# Substitutions in a minibinder against TatD related DNase

Target, TatD related DNase: MPIVLHAVYEAADIVCDLLEKYKVSRAHFHWFKGSDETMKRMMRNGYYISITPDVLHKEKIRKIVSYYPLEYMMVETDGPWEFQEDVITHPRMIREVLKEISSIKNISIDKVAKTIYENTSQFYLKG

Starting minibinder: QLLIIDIIPEGADEDYEYDEEGLSEEELLARRNNIRRILIEGERRRVWEGRATLREIRRLARQPIGAPSPNPFLAQLARLIEYAASQ

Computed backbone of the complex, before any changes:
Amino acid sequence: MPIVLHAVYEAADIVCDLLEKYKVSRAHFHWFKGSDETMKRMMRNGYYISITPDVLHKEKIRKIVSYYPLEYMMVETDGPWEFQEDVITHPRMIREVLKEISSIKNISIDKVAKTIYENTSQFYLKG
Amino acid sequence: QLLIIDIIPEGADEDYEYDEEGLSEEELLARRNNIRRILIEGERRRVWEGRATLREIRRLARQPIGAPSPNPFLAQLARLIEYAASQ
Repeated sequence: MPIVLHAVYEAADIVCDLLEKYKVSRAHFHWFKGSDETMKRMMRNGYYISITPDVLHKEKIRKIVSYYPLEYMMVETDGPWEFQEDVITHPRMIREVLKEISSIKNISIDKVAKTIYENTSQFYLKG
Repeated sequence: QLLIIDIIPEGADEDYEYDEEGLSEEELLARRNNIRRILIEGERRRVWEGRATLREIRRLARQPIGAPSPNPFLAQLARLIEYAASQ
């Protein structure tokens, strides 16, 4: 069963303690914000994060995108169960977010979009 | 099946929103009501969603796995986390 968490800064660290204790590996930090040290811990555990439209204008989110591996990223506006709806209802906003990730990572937008689609599919649809 | 957990400050209620700059009161209320509606629909779609305080999450992180809890919400959350780990 996948777990989605809305936990930032100190809360993200305490959640990592919880997930490690219970040996949960399939976790997604919805709308993550936190330190480099927290991100290093999350990367070691293979946790996913989601990137929001804040990446277009908030430097702290741009730094997170630069630091976190693309293979553990998703894109969202309102939540994980709404990802396909976000693409349908907010196609221009989602496209702008993918374009910004492409620029920050220096990876083609087609590869970014494909990787994020595969990440989302792997997390929610595969056991 | 999906488990969703919002971590909120101690003493906050279900309408607490992290970094929700620029949102009107109406938008915040709509978000809160949407969360409640999703919980109702979640049983039909096999989605479990809830809010926990940082203190509650810290307690779960520190207590022995399977420890009894007089708090029904924490007991349910622990069972869901254990189920997720077993899958």

All structures and outcomes described here were computed from a structural model and remain plausible predictions, untested by experiment.

1. The first step combined R62Q in the binder's third helix with A85V in its fourth, and predicted affinity fell sharply. Arg62 had hydrogen-bonded through its backbone to target Lys21, while Ala85 had only grazed target Tyr22, Lys23 and Val24. The variant could not be placed reliably on the target. Glutamine keeps the same backbone, so crowding by the branched valine is one possible cause.

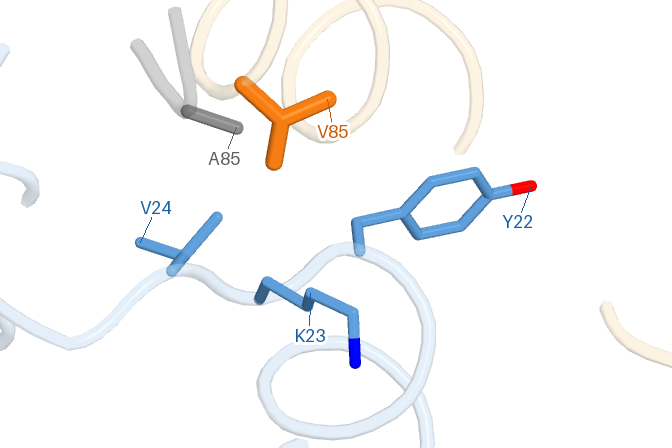
A85V beside target Tyr22, Lys23 and Val24, with the old side chain gray, the new one orange and target residues blue. Throughout, dashed lines are the polar contacts of just the one model drawn; the text counts only contacts that most of the models share.

2. With Y18R in the first helix and L60F in the third, predicted affinity fell far below that of the starting design. Binder Tyr18 had rested against target His6, and Leu60 had brushed target Leu18, Lys21 and Tyr22. No dependable complex emerged, perhaps because a ring contact was lost or because phenylalanine needed more room.

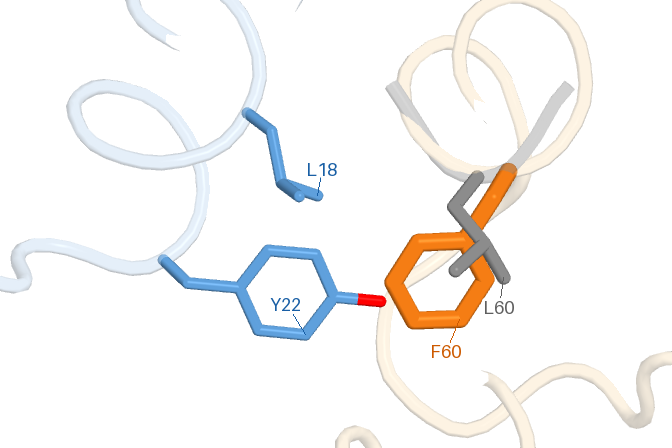
L60F near target Leu18 and Tyr22.

3. L3M and I7M, both in the first strand, brought a steep fall in predicted affinity. This strand paired with the target's backbone at Pro2, Val4 and His6. Binder Leu3 lay against target Met1 and Ile3, and Ile7 against target Ala7, Ala11 and Val15. The variant's binding mode was uncertain; two flexible methionines may have held the strand less well than branched side chains.

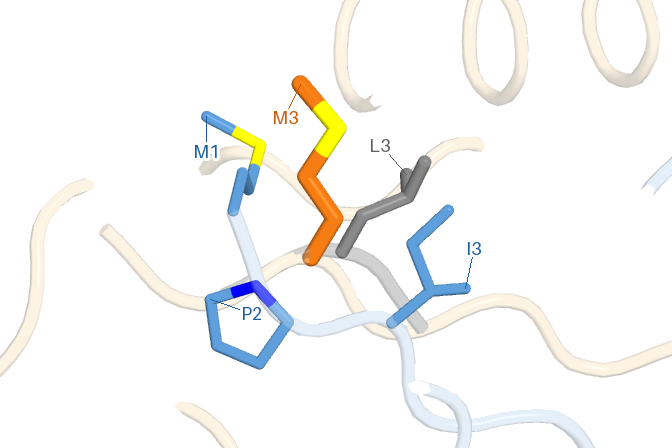
L3M with target Met1, Pro2 and Ile3.

4. Next came R31E in the second helix and W48L in the third strand, and predicted affinity fell heavily. Binder Arg31 had leaned on target Trp31, whereas Trp48 scarcely reached target Met1. Glutamate would suit an aromatic face less well than arginine, and losing tryptophan could have loosened the binder's fold, but there was no trustworthy pose to check either idea.

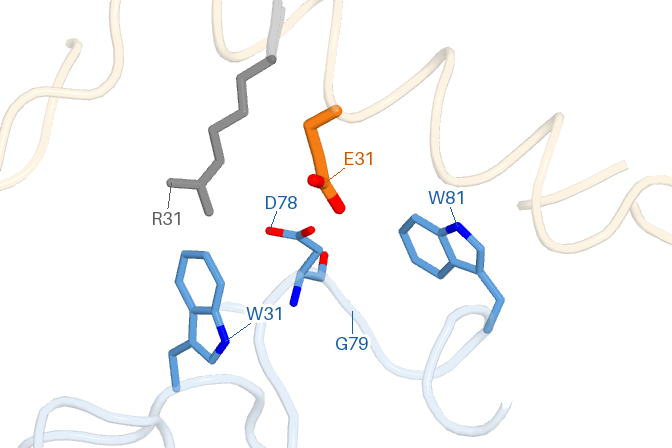
R31E, overlaid on the earlier pose, with target Trp31, Asp78, Gly79 and Trp81.

5. Pairing L3A in the first strand with A78R in the fourth helix made predicted affinity fall a long way. Alanine removed most of the side chain that had covered target Met1 and Ile3, while arginine added bulk and charge near target Tyr22. The complex was again poorly defined. Together with step 3, this suggested a preference for leucine at binder position 3, though neither step changed it alone.

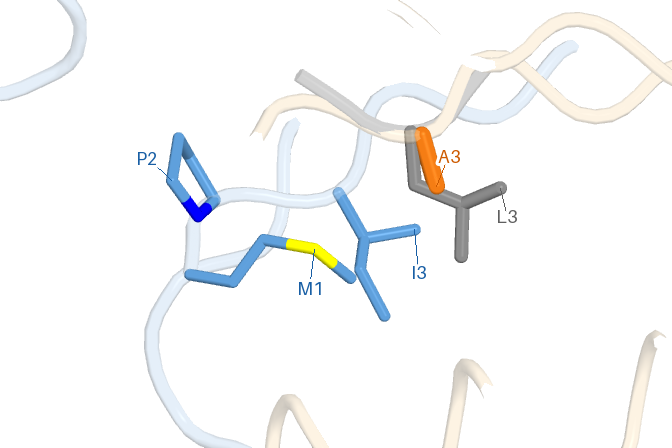
L3A with target Met1, Pro2 and Ile3.

6. Q1E at the binder's N terminus and L80F in its fourth helix also produced a large fall in predicted affinity. Both original residues had met target Met1, Gln1 closely and Leu80 marginally. A new charge or a bulky ring may have been unwelcome around that methionine, although the variant gave no reliable arrangement to inspect.

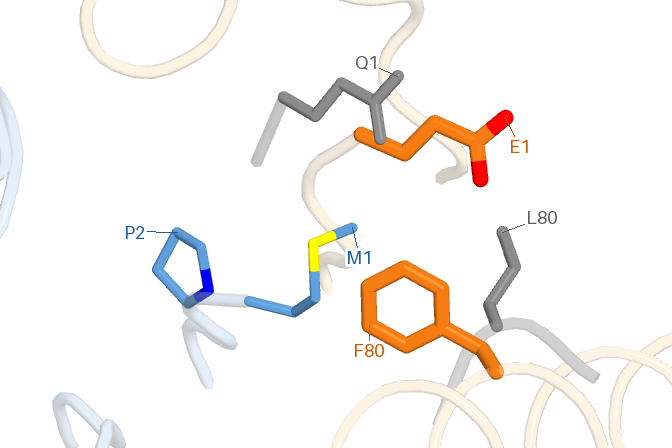
Q1E and L80F around target Met1 and Pro2.

7. After L54I and I57M in the third helix, predicted affinity fell steeply. Binder Leu54 had fitted against Glu10, Ala11 and Ile14 of a target helix, and Ile57 against that helix's Ile14, Val15 and Leu18. Both substitutions were hydrophobic, yet no convincing pose remained, so side-chain shape probably mattered here. The starting design was still the best so far.

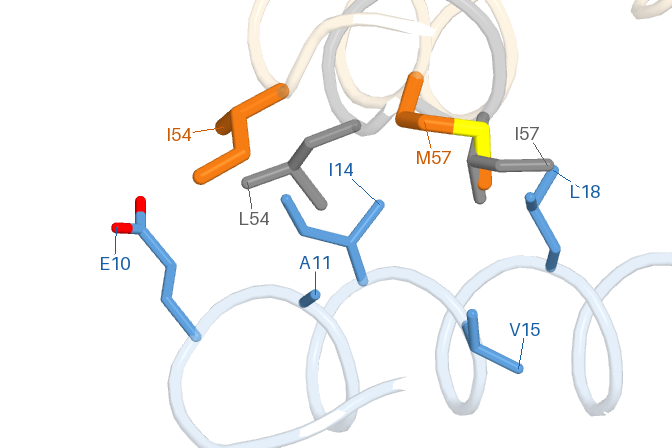
L54I and I57M facing target Glu10, Ala11, Ile14, Val15 and Leu18.

8. With D6T in the first strand and D19F in the first helix, predicted affinity rose. Binder Thr6 lay against target His6, as the aspartate had, and position 19 made no lasting target contact in either form. The contacts therefore did not explain the gain, although threonine's preference for strands may have helped. Both substitutions were carried forward.

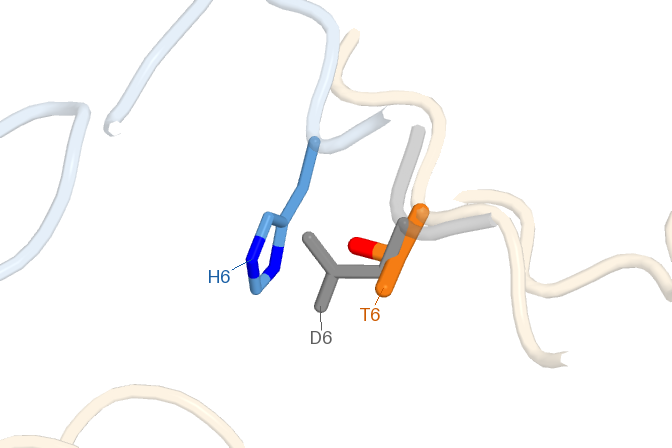
D6T beside target His6.

9. L80E and E82D went into the fourth helix of this new design, and predicted affinity fell sharply. Binder Leu80 had been at the fringe of target Met1, and Glu82 had lain against target Tyr22. The variant had no well-defined placement. A charge at a hydrophobic position could have disturbed the fold, while aspartate has less reach than glutamate and is a poorer helix former.

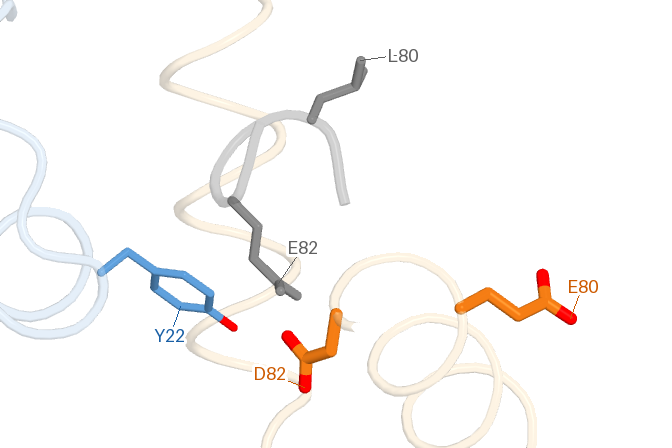
L80E and E82D, overlaid on the earlier pose, with target Tyr22.

10. E41Y in the second strand and I81L in the fourth helix gave a rise in predicted affinity, and both were kept. Position 41 had no stable target contact before or after, and Leu81 met target Leu18 and Tyr22 just as isoleucine had. The binder shifted, however: its Leu2, Ile4 and Ile5 picked up target Tyr124, Val4 and Ile3, respectively, while its Ile7 lost packing against target Ala7, Ala11 and Val15. This reseating may account for the gain, which could not be assigned to either substitution.

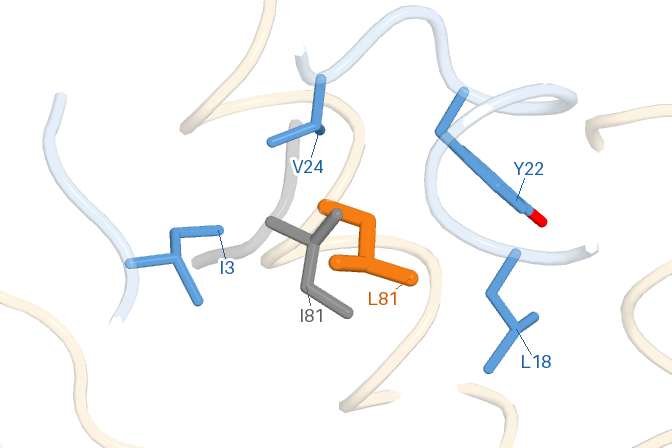
I81L among target Ile3, Leu18, Tyr22 and Val24.

11. E14F, in the loop after the first strand, and I57L, in the third helix, left predicted affinity about level. Binder Leu57 reached target Ile14 and Leu18, where isoleucine by now held only Ile14. Phe14 gave up the glutamate's faint contacts with target His6 and Trp81. Elsewhere, binder Ala61 gained a backbone hydrogen bond to target Lys21, and binder Ala78 came away from target Tyr22. The pair was not adopted.

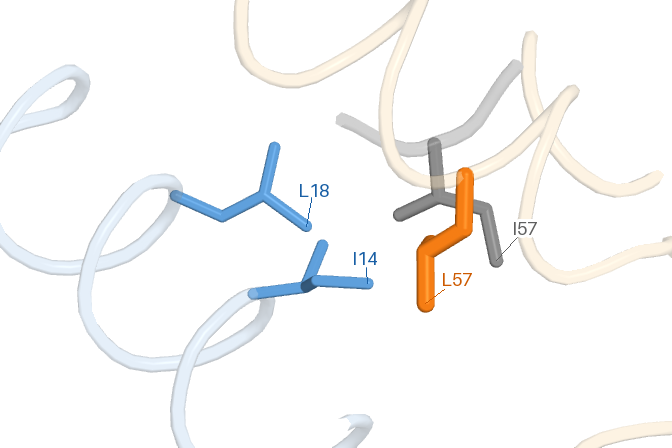
I57L against target Ile14 and Leu18.

12. When E14F was combined instead with R37I in the second strand, predicted affinity hardly moved. This time binder Phe14 settled against target His6 and Trp31, while position 37 remained without a steady partner. Binder Arg32 formed a salt bridge with target Glu10, but other contacts lapsed, including those of binder Ile4 with target Val4 and binder Tyr18 with target Val8. Gains and losses may have cancelled, and the best design so far stood.

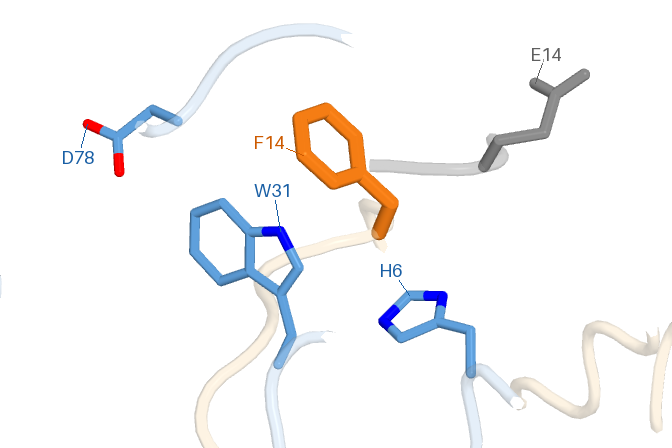
E14F with target His6, Trp31 and Asp78, the old binder overlaid on the new pose.

13. R37I and I57L were then made together, and predicted affinity rose. Binder Leu57 again spanned target Ile14 and Leu18, and the backbone bond from binder Ala61 to target Lys21 returned. Ile37 had no persistent target contact. Binder Glu17 lost a salt bridge with target Lys33 but also escaped the like charge of target Asp54. Since neither substitution had helped alongside E14F, either small benefits added up or Phe14 had masked them. Both were retained.

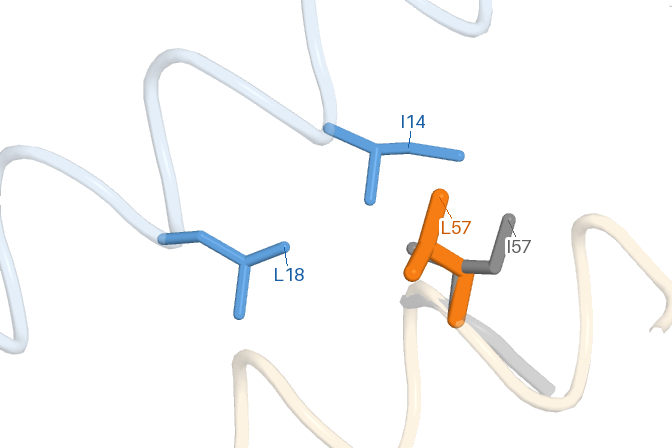
I57L beside target Ile14 and Leu18.

14. The loop substitution E14D, with Y16F in the first helix, made no appreciable difference to predicted affinity. Asp14 lost the glutamate's slight contact with target Trp31. Binder Phe16 lay against target His6 and Val8, whereas tyrosine had merely skimmed target Tyr9. The added packing brought no evident net benefit, and neither change was kept.

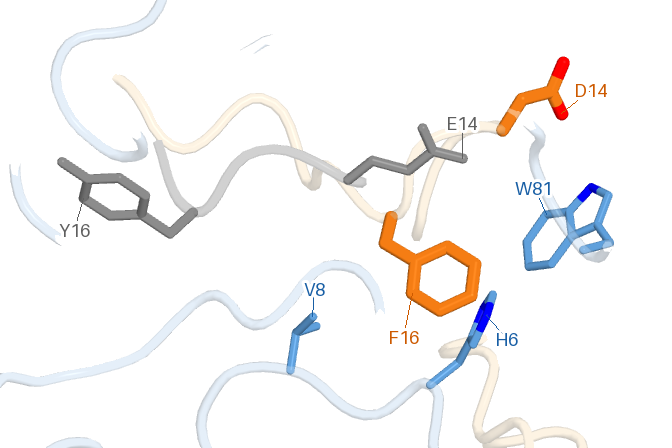
Y16F and E14D with target His6, Val8 and Trp81, the old binder overlaid on the new pose.

15. E14F returned with E20L in the first helix, and predicted affinity rose. Binder Glu20 had made no steady contact, but Leu20 nestled against target His6, Val8 and Trp31 and formed a backbone hydrogen bond to target Lys33. Binder Glu21 also bonded to that lysine through its backbone, and Thr6 gained a hydrogen bond to target His6. Phe14 found no lasting partner, so leucine covering a largely nonpolar patch was the likelier cause, though it was not tested alone. This became the best design so far.

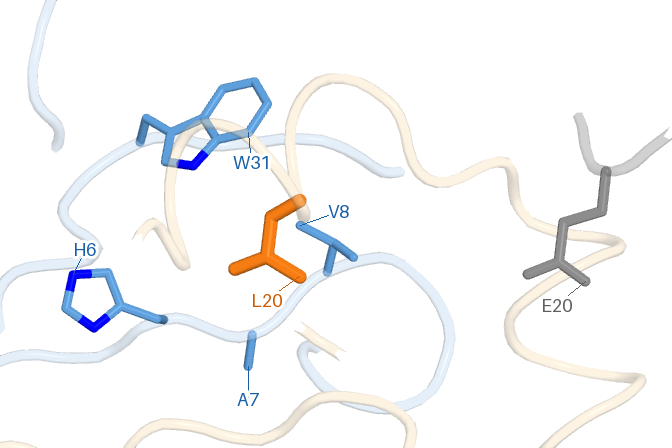
E20L with target His6, Ala7, Val8 and Trp31, the old binder overlaid on the new pose.

16. With L23D in the loop after the first helix and E25D in the second helix, predicted affinity stayed much the same. Position 23 lost its backbone hydrogen bond to target Lys33, and the shorter Asp25 no longer held target Tyr9. New packing by binder Tyr18 against target Val8, and by Phe19 against target His6 and Val8, may have compensated. The variant was set aside.

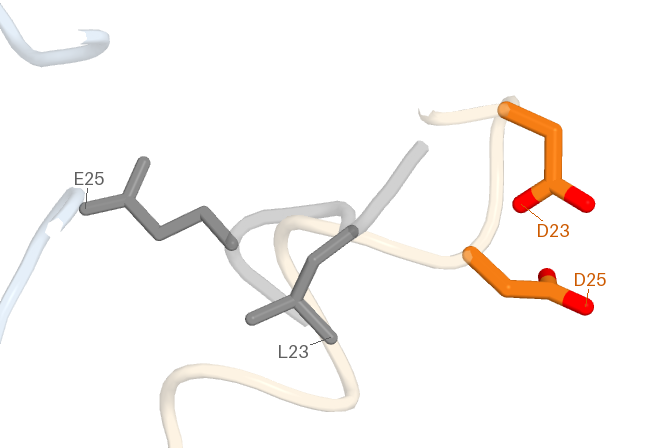
L23D and E25D, the old binder overlaid on the new pose, with no target residue near enough to draw.

17. I4P in the first strand and the reversion L20E caused a large fall in predicted affinity. Binder Pro4 kept only a trace of isoleucine's contact with target Val4, and Glu20 left the target's His6, Val8 and Trp31 patch for a glancing contact with target Lys60. The binder shifted, and its Leu3 lost its backbone bonds to target Pro2 and Val4. Proline probably distorted the strand pairing, and glutamate likely suited the patch poorly, but their shares could not be separated.

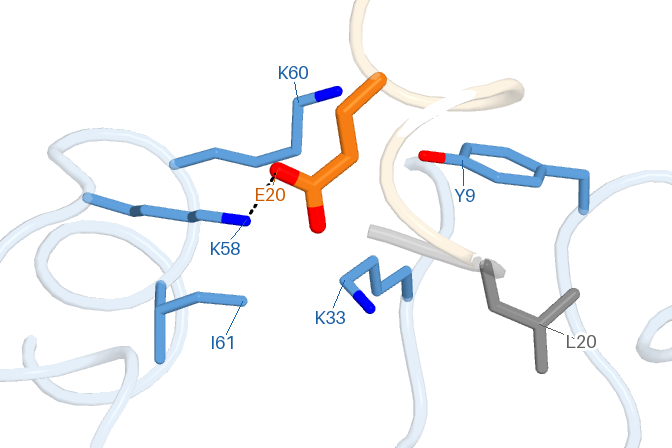
L20E with target Tyr9, Lys33, Lys58, Lys60 and Ile61, the old binder overlaid on the new pose.

The best design overall came from step 15 and carried D6T, E14F, D19F, E20L, R37I, E41Y, I57L and I81L. Its predicted affinity was far above that of the start, and its interface was modelled with confidence.

Final sequence: QLLIITIIPEGADFDYEYFLEGLSEEELLARRNNIRIILIYGERRRVWEGRATLRELRRLARQPIGAPSPNPFLAQLARLLEYAASQ

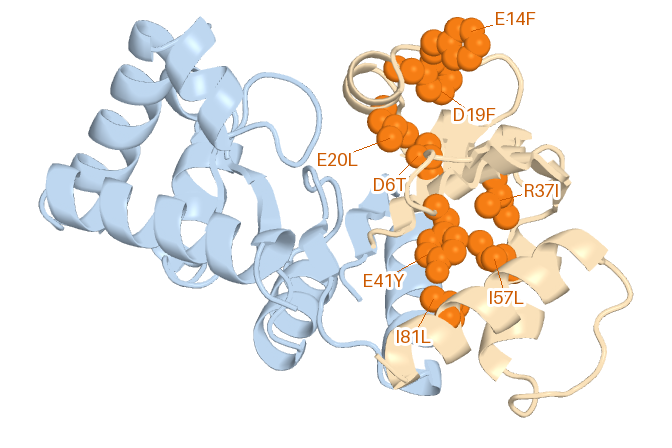
The final complex, with the target pale blue, the binder pale orange and side chains that differ from the start as orange spheres.

The predictions favor a binder whose first strand pairs with the target backbone at Pro2, Val4 and His6. That strand did best with leucine at binder position 3, isoleucines at 4, 5 and 7, and threonine at 6 beside target His6. Along the target helix from Glu10 to Tyr22, they favor leucines at binder positions 54, 57 and 81, bordered by binder Arg58 bridging to target Glu10 and Asp17, backbone bonds to target Lys21, and binder Glu82 against target Tyr22. Leucine at binder position 20 appears to add a further anchor on target His6, Val8 and Trp31.

The predictions argue against proline in the pairing strand, shorter or more flexible replacements for the branched hydrophobic anchors, and added bulk or charge where the binder approaches target Met1 and Tyr22. Because every step changed two residues, these preferences are inferences from pairs, and the roles of binder positions 14, 19, 37 and 41, which lacked steady target contacts in the final design, remain unexplained.